# Variants of a minibinder against a histidine phosphatase family protein

The target is a histidine phosphatase family protein from Eubacteriales.

Target sequence, possibly a single domain: MDRKITFYVTRHGETMYNILNKVQGWSDTPLTPRGIKIARLLGKGLKNIYFVAAYSSDSGRAVETAEIILNESGNKQIKLYRDKRLREWGFGSLEGESNKNFLNIILQEMPDVSIAQLNYNLPQISEVVVRSDTIAWAEDFYTIETRLKSVFKNMADTISPSGGGDVLIVTHAFTIKTLIFIFAKHRLNEVTNIENASITKIVYENGNFQISDINNTQYIG

Starting binder sequence: DEFQDLFRALIAAGKTPEEIVDAQRPIFIRDMRDFLGDPDDDESDDEALEIFNGVIERWLAAA

Predicted starting complex, target first:
Amino acid sequence: MDRKITFYVTRHGETMYNILNKVQGWSDTPLTPRGIKIARLLGKGLKNIYFVAAYSSDSGRAVETAEIILNESGNKQIKLYRDKRLREWGFGSLEGESNKNFLNIILQEMPDVSIAQLNYNLPQISEVVVRSDTIAWAEDFYTIETRLKSVFKNMADTISPSGGGDVLIVTHAFTIKTLIFIFAKHRLNEVTNIENASITKIVYENGNFQISDINNTQYIG
Amino acid sequence: DEFQDLFRALIAAGKTPEEIVDAQRPIFIRDMRDFLGDPDDDESDDEALEIFNGVIERWLAAA
């Protein structure tokens, strides 16, 4: 019997590279004091939710955010699983590049696409990243999409037969945009950015994934 | 090309190129701020203006 799963998917708290406006994919910098505070606020906002499982990427910023949320929500006893498939996009040699120069590279290579349309064009953005990467470590979109489908399928196959329930996921901004692309592409026009510690809900039921909520900041305060 | 179509329509409606560029600048800056998630970006940001001017130059050269 397949039981319903609700994935509470959040973006990690604010980091040093977020303040410095630098590309942060597989590179990792510490949470700021405000990032820790916001993670605590999210945990308190989730205090009425019992999580049956918790996952994060293996990046330190995501792990620390997840640990804070689990503690502050009263779910301290839930084991946190760290999964590389939940990582941010790998940006290769663009890691540490200024966010504005990253955007300028995208706009130069995609001259027919406005900024307002970029979120509909994630595969093309990934192609530009791969072409710009001088060290051949950037992930192409097929790799990203495949690992995200794989990890969500595996979580569903484990948790749904075991009773379902609410699951915490701590991950990253472009990864959340990619999940929206995979499960609800038509809703990408509702998203300009994914805010730190916002909640995007993905519902698994009867073998299908659907998105019920996007970039919800109401849990923080 | 979406910008070139808009540009041609506004020219046909009697707007000067300068008027069109001036109207597009705050929209571009807003869209950049929203995409990057940096709430402090504004029209006084020299780097943001440089990127905008580069985009405009490329679009005008393609027209």

Nothing here is measured in a lab: both the structures and the verdict on each effect come from computer prediction.

1. We begin with the starting design as the current lead and make p.Phe35Gly. Phe35, in the binder's second helix, rests against the target's Leu103, Ile115, Leu118 and Asn119. The change is predicted to be very harmful, and we keep phenylalanine. The variant cannot be placed reliably on the target, probably because glycine has no side chain to cover this largely hydrophobic patch.

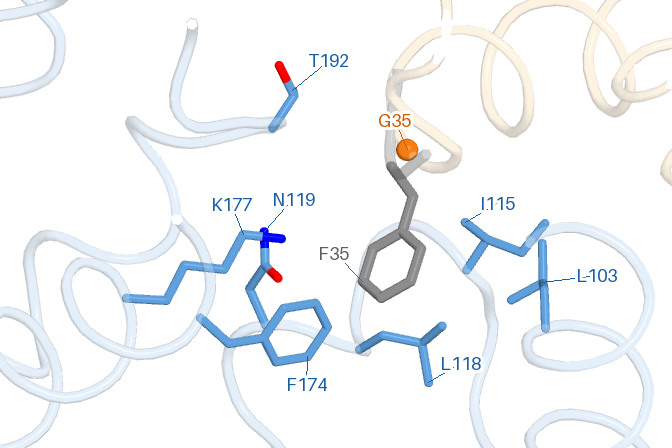
The change p.Phe35Gly laid onto the earlier pose, with the old residue gray, the new one orange and target residues, including Leu103, Ile115 and Leu118, blue. Only one of the repeated predictions is pictured each time, with dashes for its possible hydrogen bonds; the discussion ignores those that don't recur across predictions.

2. Next is p.Ile51Gln, in the third helix, where isoleucine lies against the target's Lys100 and Asn104. This is predicted to be strongly harmful, so the current lead stands. No dependable binding arrangement emerges. Lysine has a long hydrocarbon stem beneath its charge, and a polar amide may be a poorer partner for it than a branched, nonpolar side chain.

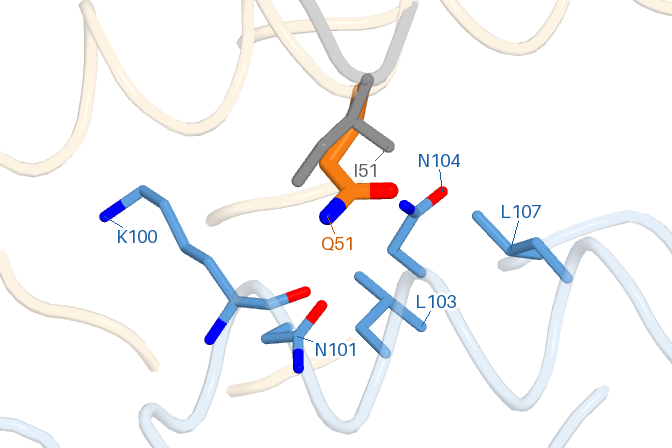
The change p.Ile51Gln laid onto the earlier pose, near target Lys100, Asn104 and Leu107.

3. With p.Phe35Trp, we return to the ring that meets the target's Leu103, Ile115, Leu118 and Asn119. The change is predicted to be helpful, and this variant becomes the current lead. Tryptophan keeps the hydrophobic contacts, reaches the target's Phe102 and Phe174, and forms a hydrogen bond with Asn119. Its larger ring likely fills the patch more completely, while offering an NH group that the phenylalanine ring lacks.

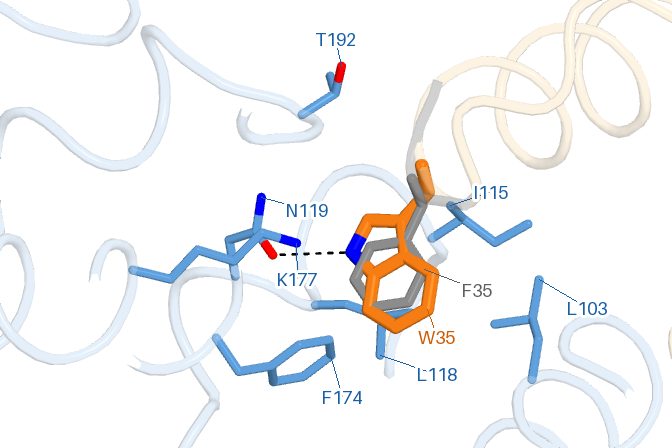
The change p.Phe35Trp among target Leu103, Ile115, Leu118, Asn119 and Phe174.

4. Now take p.Asp45Gln, in the loop between the second and third helices. Asp45 forms a salt bridge with the target's Lys100. The prediction is that this change is harmful, and aspartate stays. Glutamine makes no lasting target contact. Elsewhere, binder Asp38 shifts its hydrogen bond from target Asn21 to Asn99, binder Glu2 gains one to target Ser114, and binder Asp34 stops resting against target Thr192. The lost charge pair is the simplest explanation.

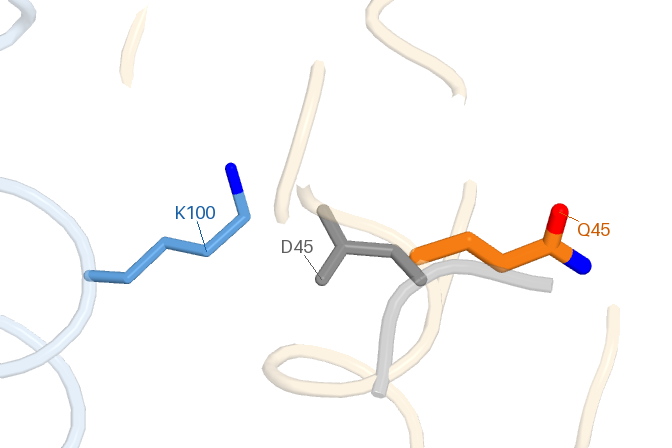
The change p.Asp45Gln beside target Lys100.

5. In the third helix, p.Arg58His replaces an arginine that leans on the target's Gln108. It is predicted to be neutral, so we do not carry it forward. Histidine touches the target's Pro111 and hydrogen-bonds to Asp112, while binder Asp38 loses a salt bridge to target Lys100. These gains and losses may roughly cancel.

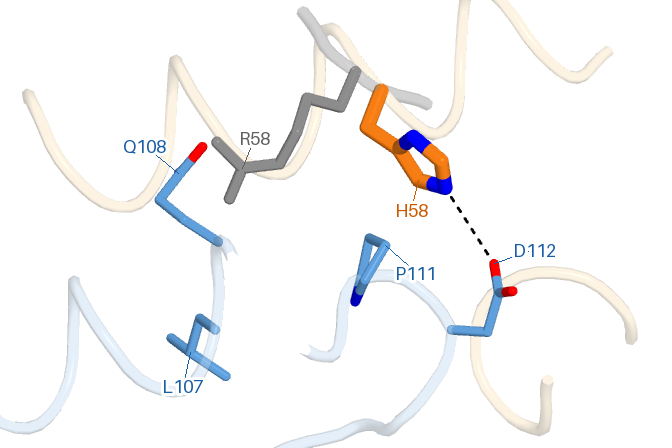
The change p.Arg58His with target Leu107, Gln108, Pro111 and Asp112.

6. Consider p.Asp31Tyr, at a second-helix position that sits against the target's Ile115. This one is predicted to be severely harmful, and we set it aside. The modelled complex is too uncertain for us to read new contacts. A bulky aromatic ring may not fit here, or the negative charge may matter, and this variant cannot separate the two.

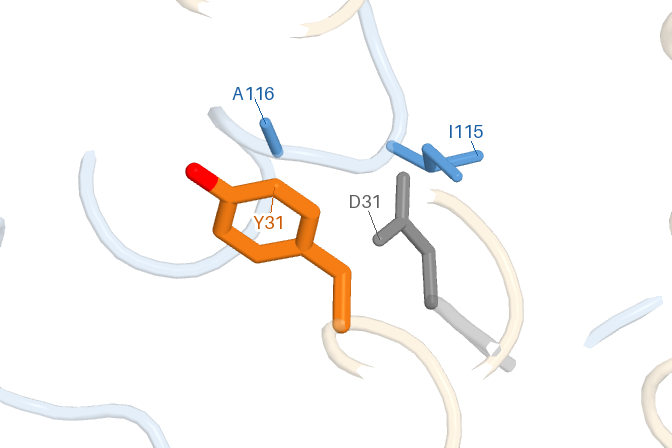
The change p.Asp31Tyr near target Ile115 and Ala116.

7. Back in the loop, p.Asp45Leu swaps the aspartate paired with the target's Lys100 for a hydrophobic residue. It is predicted to be very harmful, leaving the current lead in place. Leucine finds no stable partner on the target, and binder Asp38 loses its hydrogen bond to target Asn21. Since neither glutamine nor leucine can stand in, position 45 probably needs its negative charge.

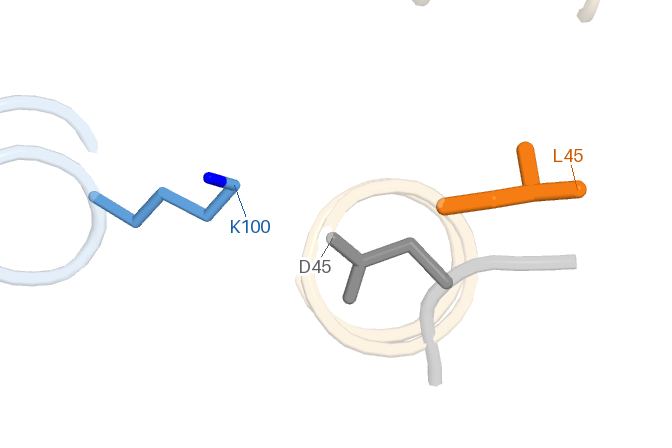
The change p.Asp45Leu beside target Lys100.

8. In the same loop, Asp41 also forms a salt bridge with the target's Lys100, and here we try p.Asp41Tyr. The effect is predicted to be strongly harmful, and the variant is dropped. It has no trustworthy placement on the target, so contacts cannot tell us why. One possibility is that a large, rigid ring is hard to accommodate between the loop and the lysine.

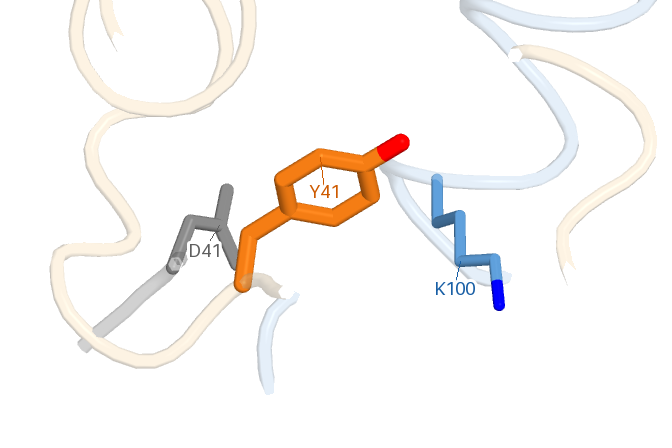
The change p.Asp41Tyr beside target Lys100.

9. Staying at that position, p.Asp41Ile replaces the same charged partner of target Lys100. This change is predicted to be very helpful, and Ile41 joins Trp35 in the current lead. Isoleucine now lies against Lys100. Binder Met32 loses contact with that lysine, and binder Asp38 gives up both its salbridge-forming contact there and its hydrogen bond to target Asn21. So charge appears dispensable at position 41. A compact, branched side chain may suit the lysine's stem, or the shape of the loop, better than either aspartate or tyrosine.

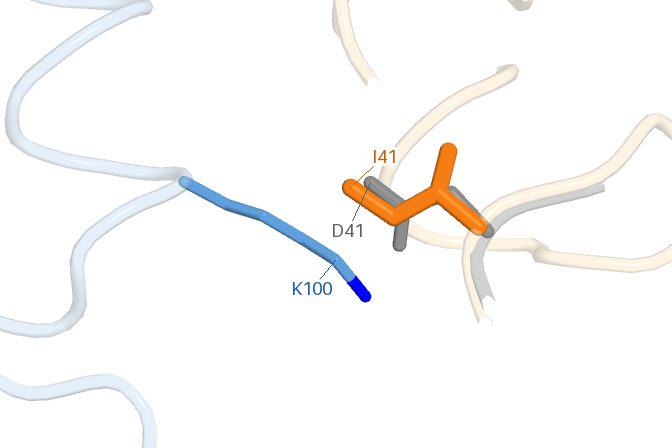
The change p.Asp41Ile beside target Lys100.

10. The change p.Asp38Glu lengthens a loop residue that now only grazes the target's Asn21 and Lys100. It is predicted to be harmless but brings no gain, so Asp38 remains. Glutamate reaches Asn21 more fully and hydrogen-bonds to the target's Asn99. Such polar contacts may do little more than repay the cost of displacing water and restraining a longer side chain.

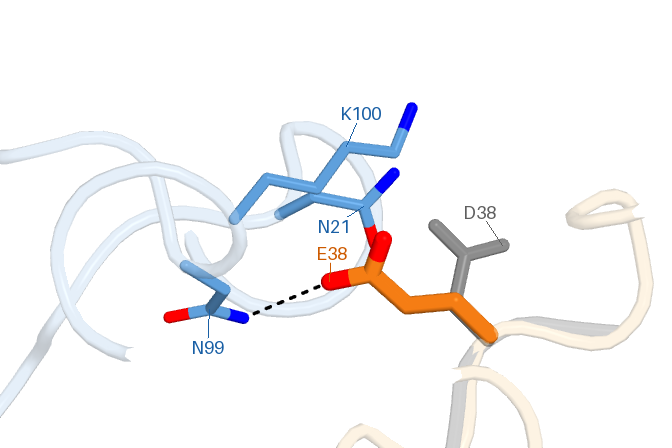
The change p.Asp38Glu with target Asn21, Asn99 and Lys100.

11. Next comes p.Ile56Met, at a third-helix position with no consistent target contact. The predicted effect is neutral, and the current lead is unchanged. Methionine does not engage the target either. Presumably one hydrophobic residue substitutes adequately for the other within the binder.

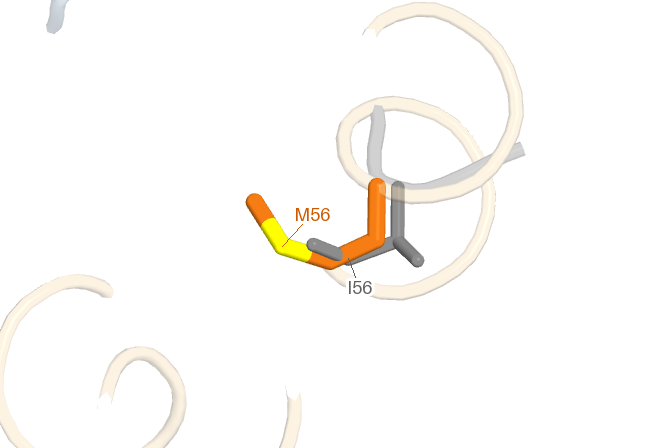
The change p.Ile56Met, with no target residue near enough to show.

12. With p.Asp31Glu, we revisit the aspartate resting on the target's Ile115. This is predicted to be harmless, without an advantage, and we leave it behind. Glutamate keeps the Ile115 contact, and binder Trp59 gains a hydrogen bond to the backbone of target Pro111. Set beside the tyrosine variant, this suggests that the site tolerates extra length if the side chain stays slim or acidic.

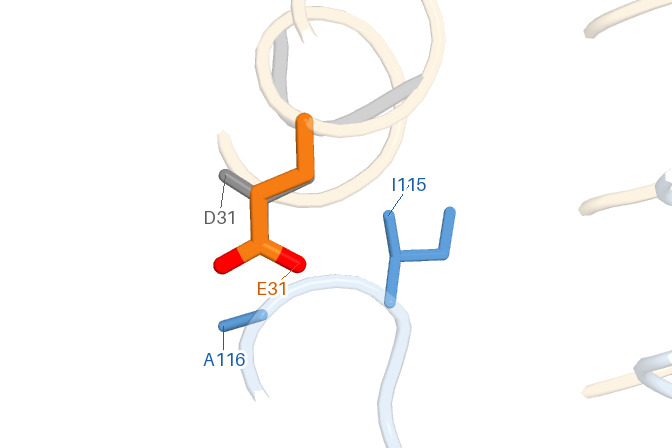
The change p.Asp31Glu near target Ile115 and Ala116.

13. We move to the first helix for p.Leu6Asn, where leucine has no regular contact with the target. The change is predicted to be highly helpful, and the current lead now carries Asn6 as well. Asparagine makes no regular contact either. However, binder Asp1 now hydrogen-bonds to target Ser114 and touches Ala116, while binder Trp59 hydrogen-bonds to the backbone of target Pro111. The benefit seems indirect, perhaps through a shift in how the first helix settles, though the contacts do not establish the cause.

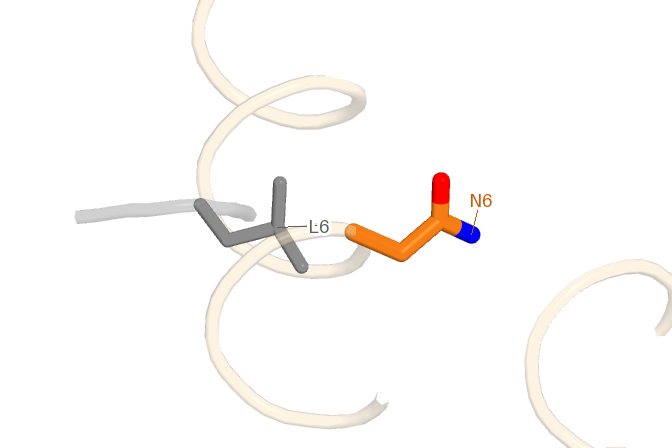
The change p.Leu6Asn, with the earlier binder laid onto the variant's pose and no target residue near enough to show.

14. In the second helix, p.Phe28Val shrinks a side chain that lies across the target's Leu107 and Ile115. It is predicted to be neutral, and we retain phenylalanine. Valine only brushes Ile115, but binder Gln4 comes against target Ser114 and binder Trp59 against target Asp112. Those contacts may compensate, or the ring may contribute less than its size suggests.

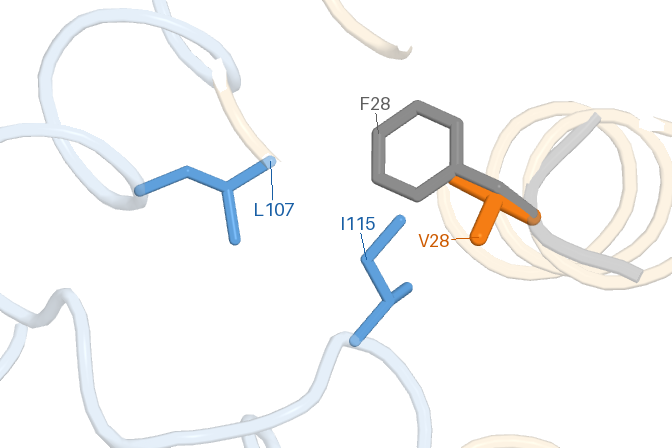
The change p.Phe28Val with target Leu107 and Ile115.

15. At the binder's amino terminus, we make p.Asp1Gly. Asp1 hydrogen-bonds to the target's Ser114 and sits against Ala116. Removing its side chain is predicted to be harmless, though no improvement, so the current lead holds. Glycine keeps just a glancing contact with Ala116. Chain ends are often mobile, which may explain why these contacts count for little.

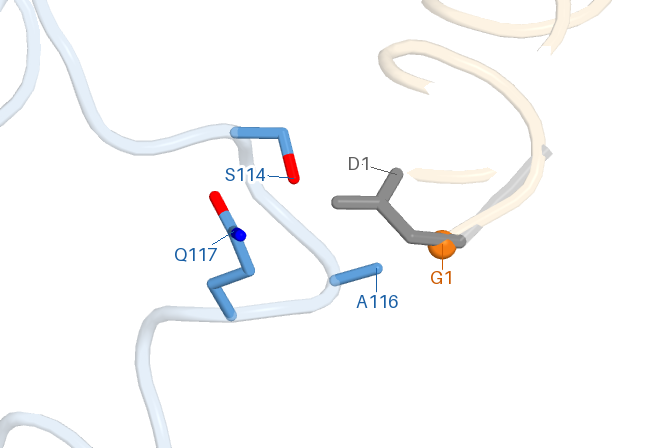
The change p.Asp1Gly near target Ser114, Ala116 and Gln117.

16. The change p.Asp1Gln puts an uncharged amide in place of that same partner of target Ser114 and Ala116. Again the prediction is neutral, and Asp1 stays. Glutamine only skims those residues, while binder Gln4 gains a hydrogen bond to target Gln117. Together with the glycine variant, this suggests that the contacts of Asp1 do not by themselves account for the effect of Asn6.

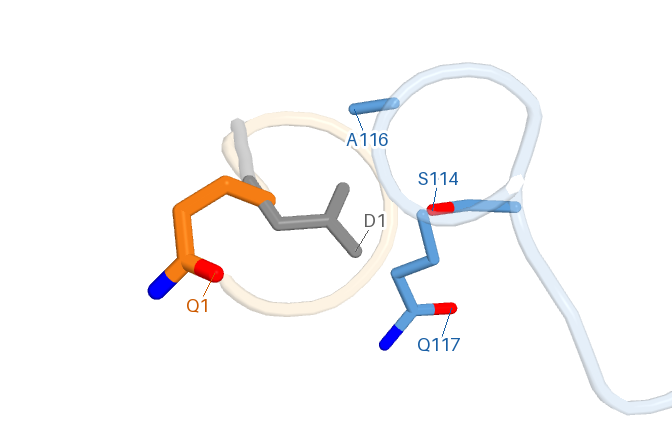
The change p.Asp1Gln near target Ser114, Ala116 and Gln117.

17. Now p.Arg58Tyr places an aromatic ring where arginine meets the target's Gln108. The variant is predicted to be neither helpful nor harmful and is not adopted. Tyrosine settles against the target's Pro111 and Asp112, the same neighbors that histidine finds. This position seems able to trade one set of contacts for another at little cost.

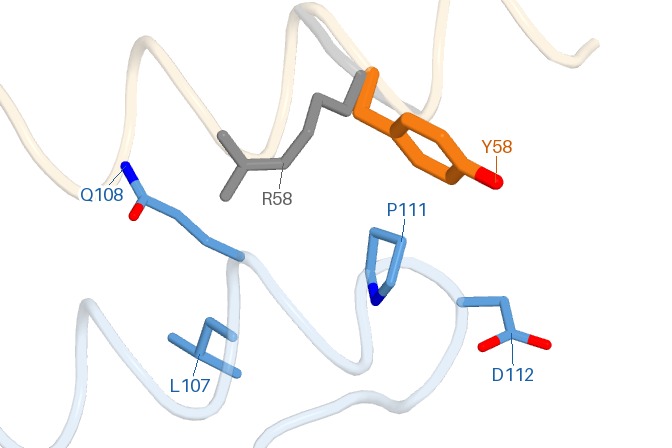
The change p.Arg58Tyr with target Leu107, Gln108, Pro111 and Asp112.

18. In the second helix, p.Asp34Leu alters a residue whose backbone hydrogen-bonds to the target's Thr192. The change is predicted to be neutral, and we keep aspartate. Leucine preserves that bond and also rests against Thr192. Because the bond comes from the binder's main chain, the identity of the side chain probably matters little.

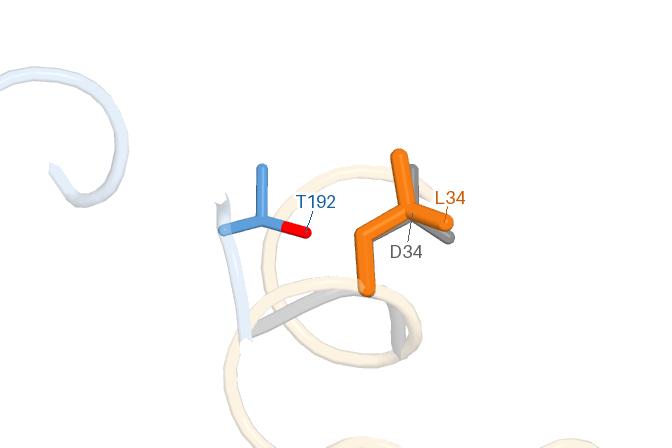
The change p.Asp34Leu beside target Thr192.

The best design overall is therefore p.Leu6Asn/p.Phe35Trp/p.Asp41Ile. It is predicted to be far better than the starting design, and its interface is modelled with confidence.

Its sequence is: DEFQDNFRALIAAGKTPEEIVDAQRPIFIRDMRDWLGDPDIDESDDEALEIFNGVIERWLAAA

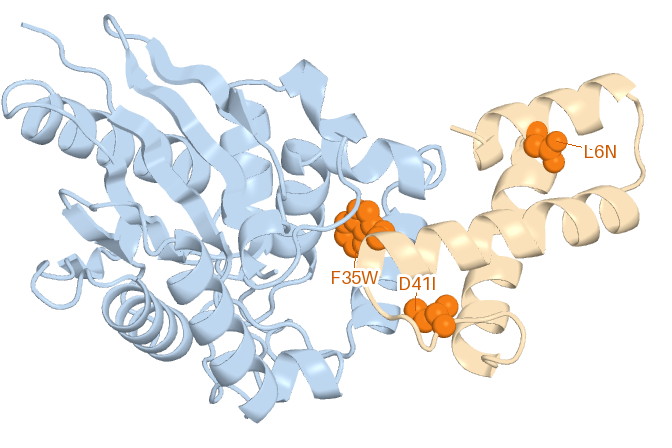
The whole final complex, with the target pale blue, the binder pale orange, and binder side chains Asn6, Trp35 and Ile41 as orange spheres.

So what does this target want from a binder? The predictions favor a large aromatic residue at binder position 35, with tryptophan the best of those tried, covering the target's Leu103, Ile115, Leu118 and Phe174 and hydrogen-bonding to Asn119. Around the target's Lys100, they favor mixed chemistry: a negative charge at binder position 45, with branched hydrophobic side chains at 41 and 51. They also favor asparagine over leucine at position 6, apparently through an indirect effect. Binder Met32, Leu36, Glu47 and Val55 contact the target too, but no variant tests their importance.

Binder positions 1, 28, 34, 38, 56 and 58 tolerate the changes tried, and position 31 accepts either acidic residue, so an added contact does not by itself mean stronger predicted binding. The predictions argue against stripping the side chain from position 35, removing the charge at 45, placing polar glutamine at 51, or putting a bulky tyrosine at 31 or 41.